# Varying a minibinder against a DJ-1/PfpI family protein

The target is a DJ-1/PfpI family protein from Pseudomonas viridiflava.

Target sequence: SLHKLDLLVVCGGYRTALKADTGLNDLLQAAAEQSVMLAGLWNGAWFLGSAGLLDGYRCALHPEHRPALAEICRDAQATSEAFVIDRDRLTASSPAGAFHMALEWIGSLHGKA

Starting binder: MRLSIKVEKKDGEVFINLEYEDGETVVKIRIIASPDDDPEQLQEIIELALELAKRYAEEKKKESSS

Co-folded model of the target and the binder:
Amino acid sequence: SLHKLDLLVVCGGYRTALKADTGLNDLLQAAAEQSVMLAGLWNGAWFLGSAGLLDGYRCALHPEHRPALAEICRDAQATSEAFVIDRDRLTASSPAGAFHMALEWIGSLHGKA
Amino acid sequence: MRLSIKVEKKDGEVFINLEYEDGETVVKIRIIASPDDDPEQLQEIIELALELAKRYAEEKKKESSS
Repeated sequence: SLHKLDLLVVCGGYRTALKADTGLNDLLQAAAEQSVMLAGLWNGAWFLGSAGLLDGYRCALHPEHRPALAEICRDAQATSEAFVIDRDRLTASSPAGAFHMALEWIGSLHGKA
Repeated sequence: MRLSIKVEKKDGEVFINLEYEDGETVVKIRIIASPDDDPEQLQEIIELALELAKRYAEEKKKESSS
């Protein structure tokens, strides 16, 4: 559709302070309500969790920030994996992880077509 | 193939709106980043988003044929 994204990516960067942001949370929640695929790169999983969008999901997050995610989203399962694809959430803890995430996702769909 | 990238700064966020076209297939990706992010890191994110868009477009083409 004219207004539907195929993918929304949240990037935190190494130096971004992890602070709740109501405006960002509203944007992410609206995208999820429209069934937009959501990706979090590096610290992006923390922002997805801050918006309440990782409850019951497995995810990848930079190791330095995993305790911070646990404080705000007890039902997210932060893993040590470089990337995680869990239903309609894609997370990667590093640039290399994001690249492998893309390869894994496309590889699984190629086999089914 | 056509690529369109539009950068907007709004409400303390940086929005990078990427539209990738390959034939009839269109992929729209939005990246939300912080103005505090290192410019080199933002460049890496854009390059990764381009790879994701290309690969997702290939996946969408396969879905249309199945």

All structures and all gains, losses and ties below are computed, not measured.

## 1. R30Q/Y56M

R30, on the binder's third strand, pairs with target L7 and V9 through backbone hydrogen bonds and lies against L5 and L8. Y56, in the binder's helix, touches target D6.

The mutant is superior by the score and becomes the baseline. Both replacements keep these contacts, so the benefit may be indirect: new interactions appear with target Y14 and R15.

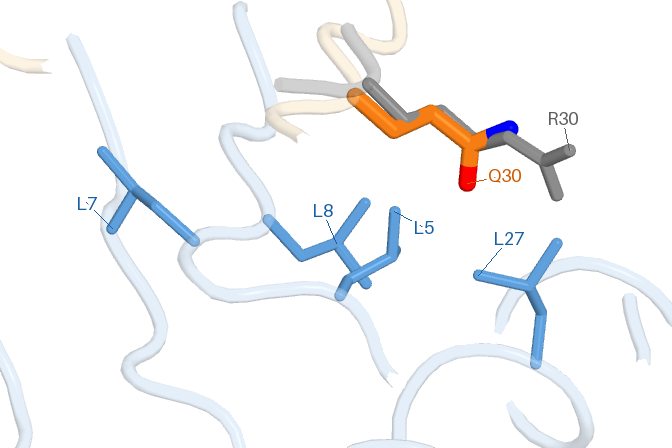
R30Q near target L5, L7 and L8, with the old side chain gray, the new one orange and target residues blue. In every panel, a dashed line is a polar contact in that particular model; the text counts only contacts that most of the models share.

## 2. K28R/L48V

On the third strand, K28 touches target L5 and hydrogen-bonds to D6 and L7. Helical L48 meets target F99 and A102.

Superior by the score, this pair is carried forward. R28 reproduces lysine's contacts, while V48 meets target A98 and F99. Binder E44 and E51 also gain contacts, suggesting that the smaller valine lets the helix settle differently.

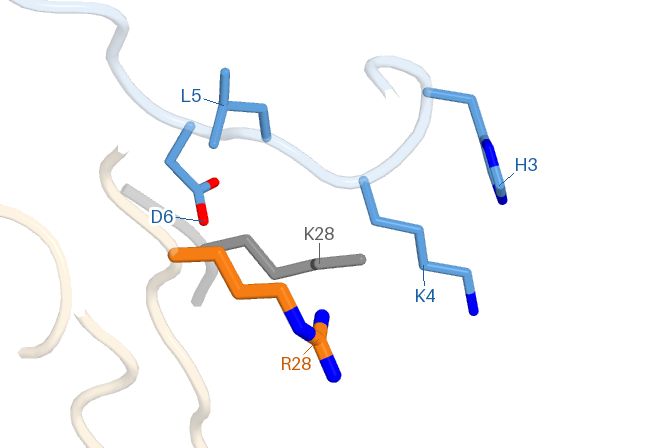
K28R beside target H3, K4, L5 and D6.

## 3. I45M/E59P

In the helix, I45 rests against target C11 and L41, and E59 against target W105.

The result is inferior by the score, and the baseline stands. M45 retains only C11, P59 has no lasting contact, and binder K60 loses its salt bridge to target D6. Proline lacks a backbone NH and may disrupt the helix here.

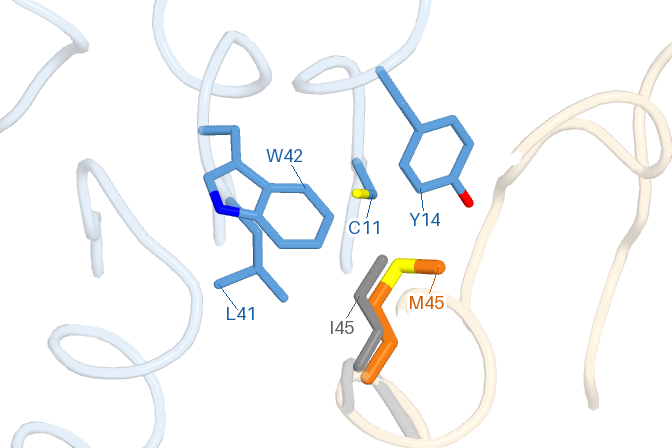
I45M among target C11, Y14, L41 and W42.

## 4. I31F/I32L

These neighbors occupy the third strand. I31 touches target V9; I32 touches target L8, L24 and L27 and pairs with the backbone of V9 and C11.

This mutant is far inferior and is dropped. F31 adds C11, L32 loses L24, and several helix contacts disappear. The ring may crowd the helix, or losing two strand-favoring, β-branched residues may be costly.

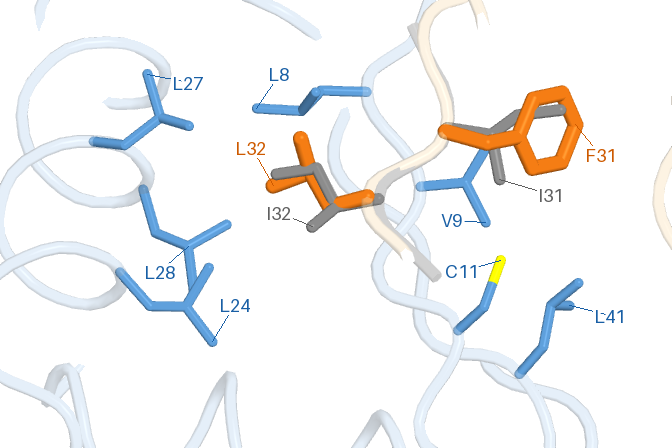
I31F/I32L with target L8, V9, C11, L24 and L27.

## 5. E51D/R55W

One helical turn apart, E51 contacts target A102 and L103, and R55 contacts target L103 and W105.

By the score, the pair is inferior and is discarded. D51 loses steady contact, W55 shifts to target I106 and L109, and binder L52 loses target L7 and L90. Aspartate may be too short, or tryptophan too bulky.

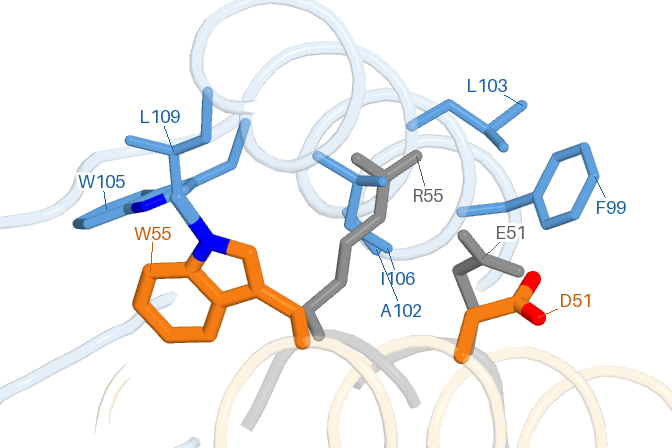
E51D/R55W near target A102, L103, W105, I106 and L109.

## 6. I32V/R55K

Strand residue I32 lies against target L8, L24 and L27, and helical R55 against target L103 and W105.

The mutant ties with the baseline, which stays. V32 gives up that packing but preserves the backbone pairing, while K55 touches target W105 and I106. Strand geometry may therefore matter more at 32 than side-chain reach.

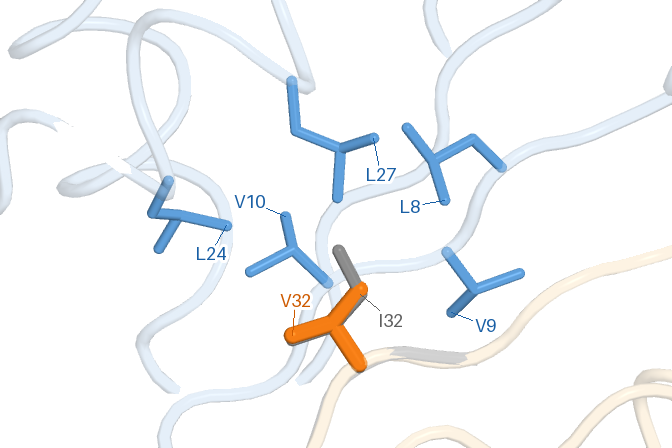
I32V facing target L8, V10, L24 and L27.

## 7. D37M/Q41V

Loop residue D37 hydrogen-bonds to the backbone of target G13. Q41, in the helix, touches target W42.

These changes prove inferior and are not kept. M37 meets target C11 and G12 and V41 retains W42, but binder E51 loses its packing. Nonpolar contact may be a poor substitute for the loop's hydrogen bond.

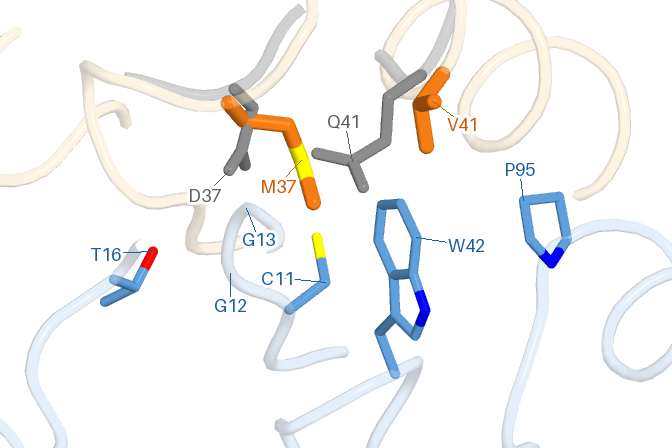
D37M/Q41V near target C11, G12, G13 and W42.

## 8. E44N/E51L

Within the helix, E44 leans on target P95, and E51 on target A102 and L103.

The score is essentially unchanged, so the baseline remains. N44 only grazes P95, whereas L51 keeps both partners and adds target I106. Leucine seems to replace glutamate's carbon stem adequately, though losses farther along the helix may offset any gain.

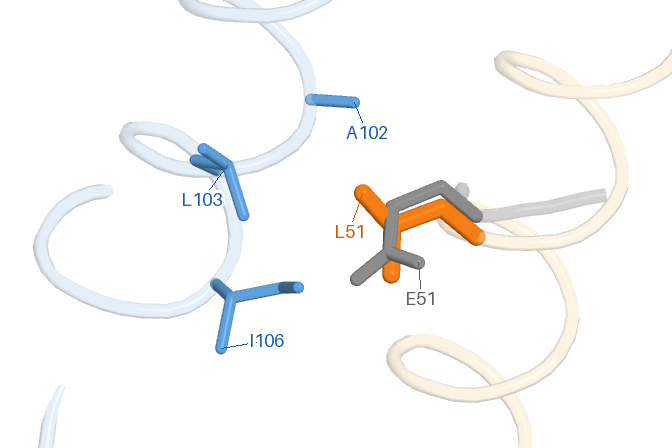
E51L against target A102, L103 and I106.

## 9. E51Q/L52H

Helical E51 touches target A102 and L103. Its neighbor L52 sits among target L7, L90, A102 and W105.

Far inferior by the score, the mutant is set aside. Q51 has no persistent partner, and H52 keeps only W105. Polar histidine probably suits this hydrophobic pocket poorly, although E51Q may share the cost.

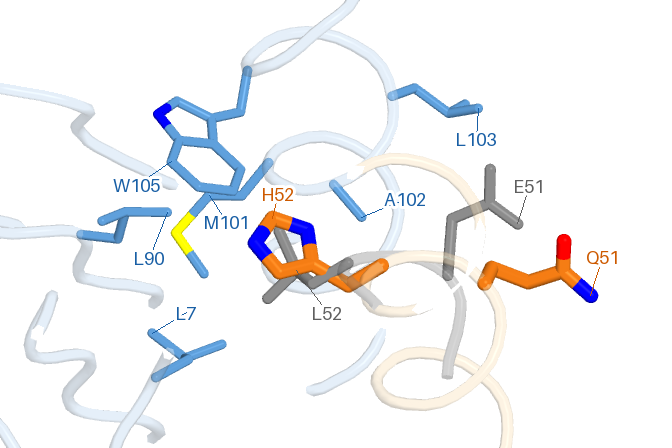
E51Q/L52H with target L7, L90, A102, L103 and W105.

## 10. A33I/E59T

A33, on the third strand, just brushes target C11. Helical E59 touches target W105.

The outcome is neutral, and neither change is adopted. I33 still only skims C11, while T59 retains W105 and adds target G107. Extra bulk at 33 finds little to hold, and the charge at 59 appears dispensable.

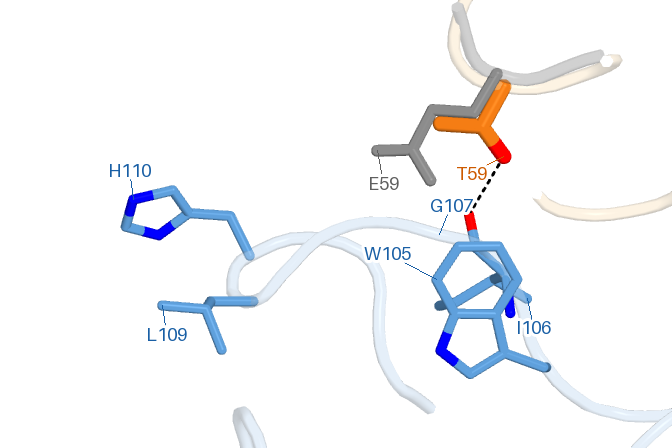
E59T beside target W105, I106 and G107.

## 11. Q30K/Q41E

Q30 lies against target L5 and L8 within the paired strand, and helical Q41 meets target W42.

This mutant is level with the baseline, which is retained. K30 keeps all of glutamine's contacts, while E41 only lightly touches target G13, Y14 and W42. Backbone pairing plausibly matters more than charge at 30.

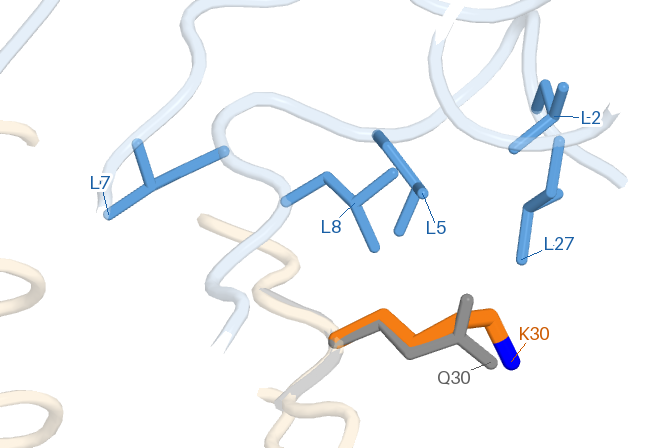
Q30K alongside target L5, L7 and L8.

## 12. Q41E/E59Q

Toward opposite ends of the helix, Q41 contacts target W42 and E59 contacts target W105.

The pair is neither superior nor inferior, and the baseline holds. E41 again makes only glancing contacts; Q59 touches target W105 and G107. Both sites seem to accept either an acid or its amide.

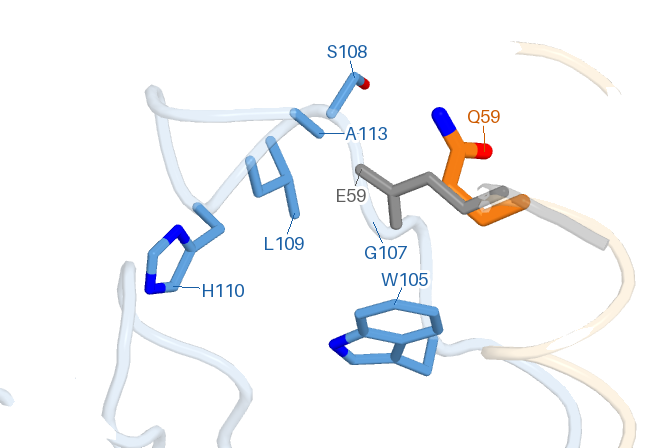
E59Q near target W105, G107 and S108.

## 13. E13H/E47D

E13, on the second strand, places a negative charge close to target D21. Helical E47 has no regular partner on the target.

The score rates this mutant superior, making it the new baseline. H13 hydrogen-bonds to D21, while D47 remains unengaged. Replacing repulsion with a hydrogen bond is the likeliest explanation, although E13H is not tested alone.

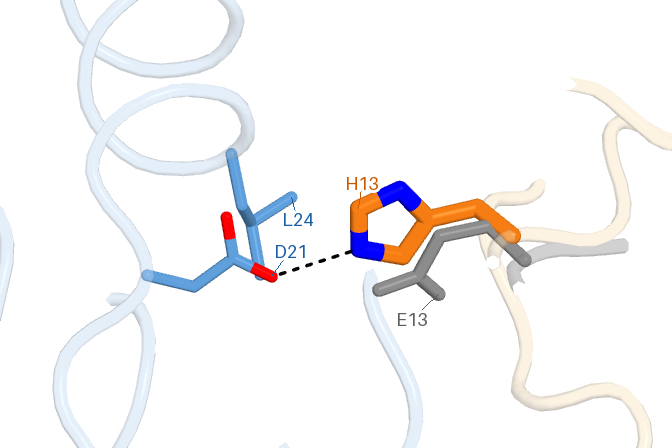
E13H next to target D21 and L24.

## 14. A33W/K60S

Strand residue A33 scarcely reaches target C11, while K60, late in the helix, forms a salt bridge with target D6.

The combination is inferior and is left behind. W33 now rests on C11, but S60 has no stable contact. Losing the charge pair probably outweighs the added packing, unless tryptophan itself fits badly.

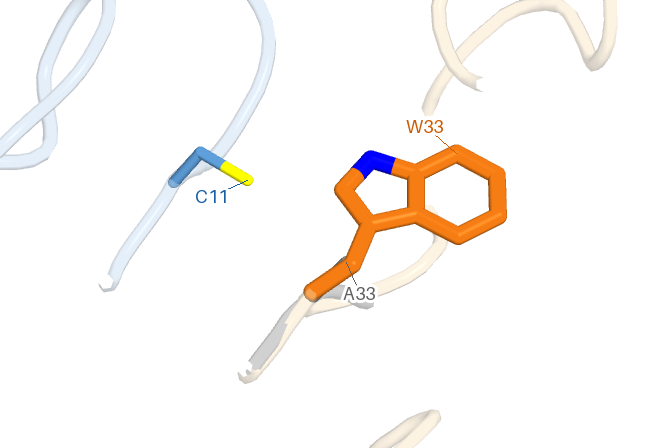
A33W beside target C11.

## 15. Q30M/E59D

Q30 touches target L5 and L8 from the third strand, and E59 touches target W105 and G107 from the helix.

The score shows no clear difference, and the baseline continues. M30 preserves the strand's contacts, and D59 keeps W105. Position 30 apparently accepts long side chains of quite different polarity.

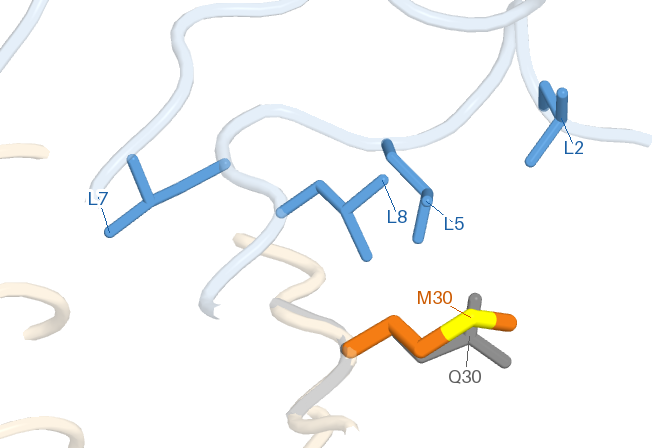
Q30M with target L5, L7 and L8.

## 16. F15P/L52V

F15, on the second strand, covers target L27. Helical L52 contacts target L7, L90, A102 and W105.

The mutant is inferior by a wide margin and is rejected. P15 loses its contact, and V52 reaches only target A102 and I106. Proline may distort the strand, and valine may underfill the pocket; either could explain the drop.

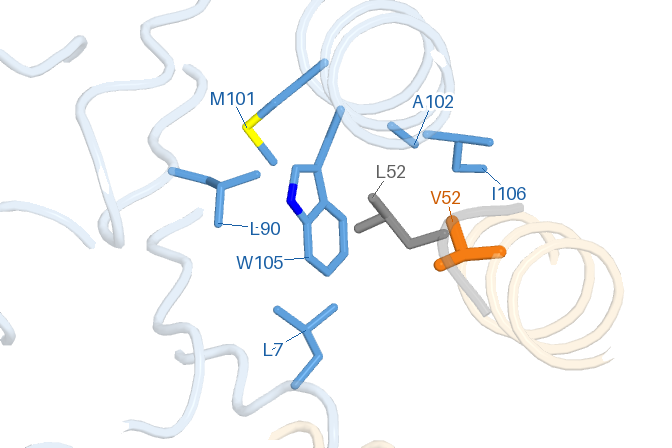
L52V among target L7, L90, A102, W105 and I106.

## 17. I45A/L52F

In the helix, I45 meets target C11, L41 and W42, while L52 occupies the pocket lined by target L7, L90, A102 and W105.

This pair is superior by the score and is kept. A45 retains only W42, but F52 holds all of leucine's partners and adds target M101. The ring probably fills the pocket more completely, perhaps helped by the room alanine leaves.

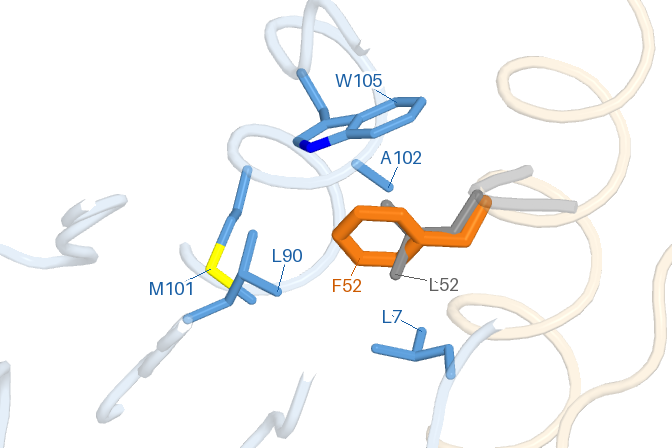
L52F surrounded by target L7, L90, M101, A102 and W105.

## What the predictions favor

The best design combines R30Q/Y56M, K28R/L48V, E13H/E47D and I45A/L52F. It is far superior to the start by the score, and its interface is predicted with confidence.

Final binder: MRLSIKVEKKDGHVFINLEYEDGETVVRIQIIASPDDDPEQLQEAIDVALEFAKRMAEEKKKESSS

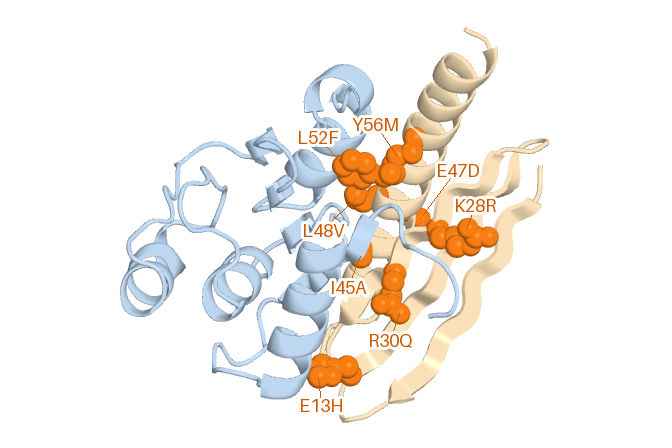
The final complex, with the target pale blue, the binder pale orange and side chains that differ from the start as orange spheres.

The predictions favor a strand and a helix working together. Binder residues 28, 30 and 32 pair with the target backbone from D6 to C11, with varied long side chains tolerated at 30 and β-branched ones apparently preferred at 31 and 32. The helix is best served by a large hydrophobic residue at 52, phenylalanine here, supported by valine at 48 against target A98 and F99 and by long side chains at 51 and 55.

Around this core, the favored design offers histidine at 13 to target D21, phenylalanine at 15 to target L27, aspartate at 37 to the target loop around T16, and lysine at 60 to target D6. Position 59 accepts several polar residues.

The predictions argue against an acid at 13, a polar or small residue at 52, proline in the strands or helix, and giving up the polar contacts at 37 and 60. Because every mutant carries two changes, these preferences for individual positions remain inferences.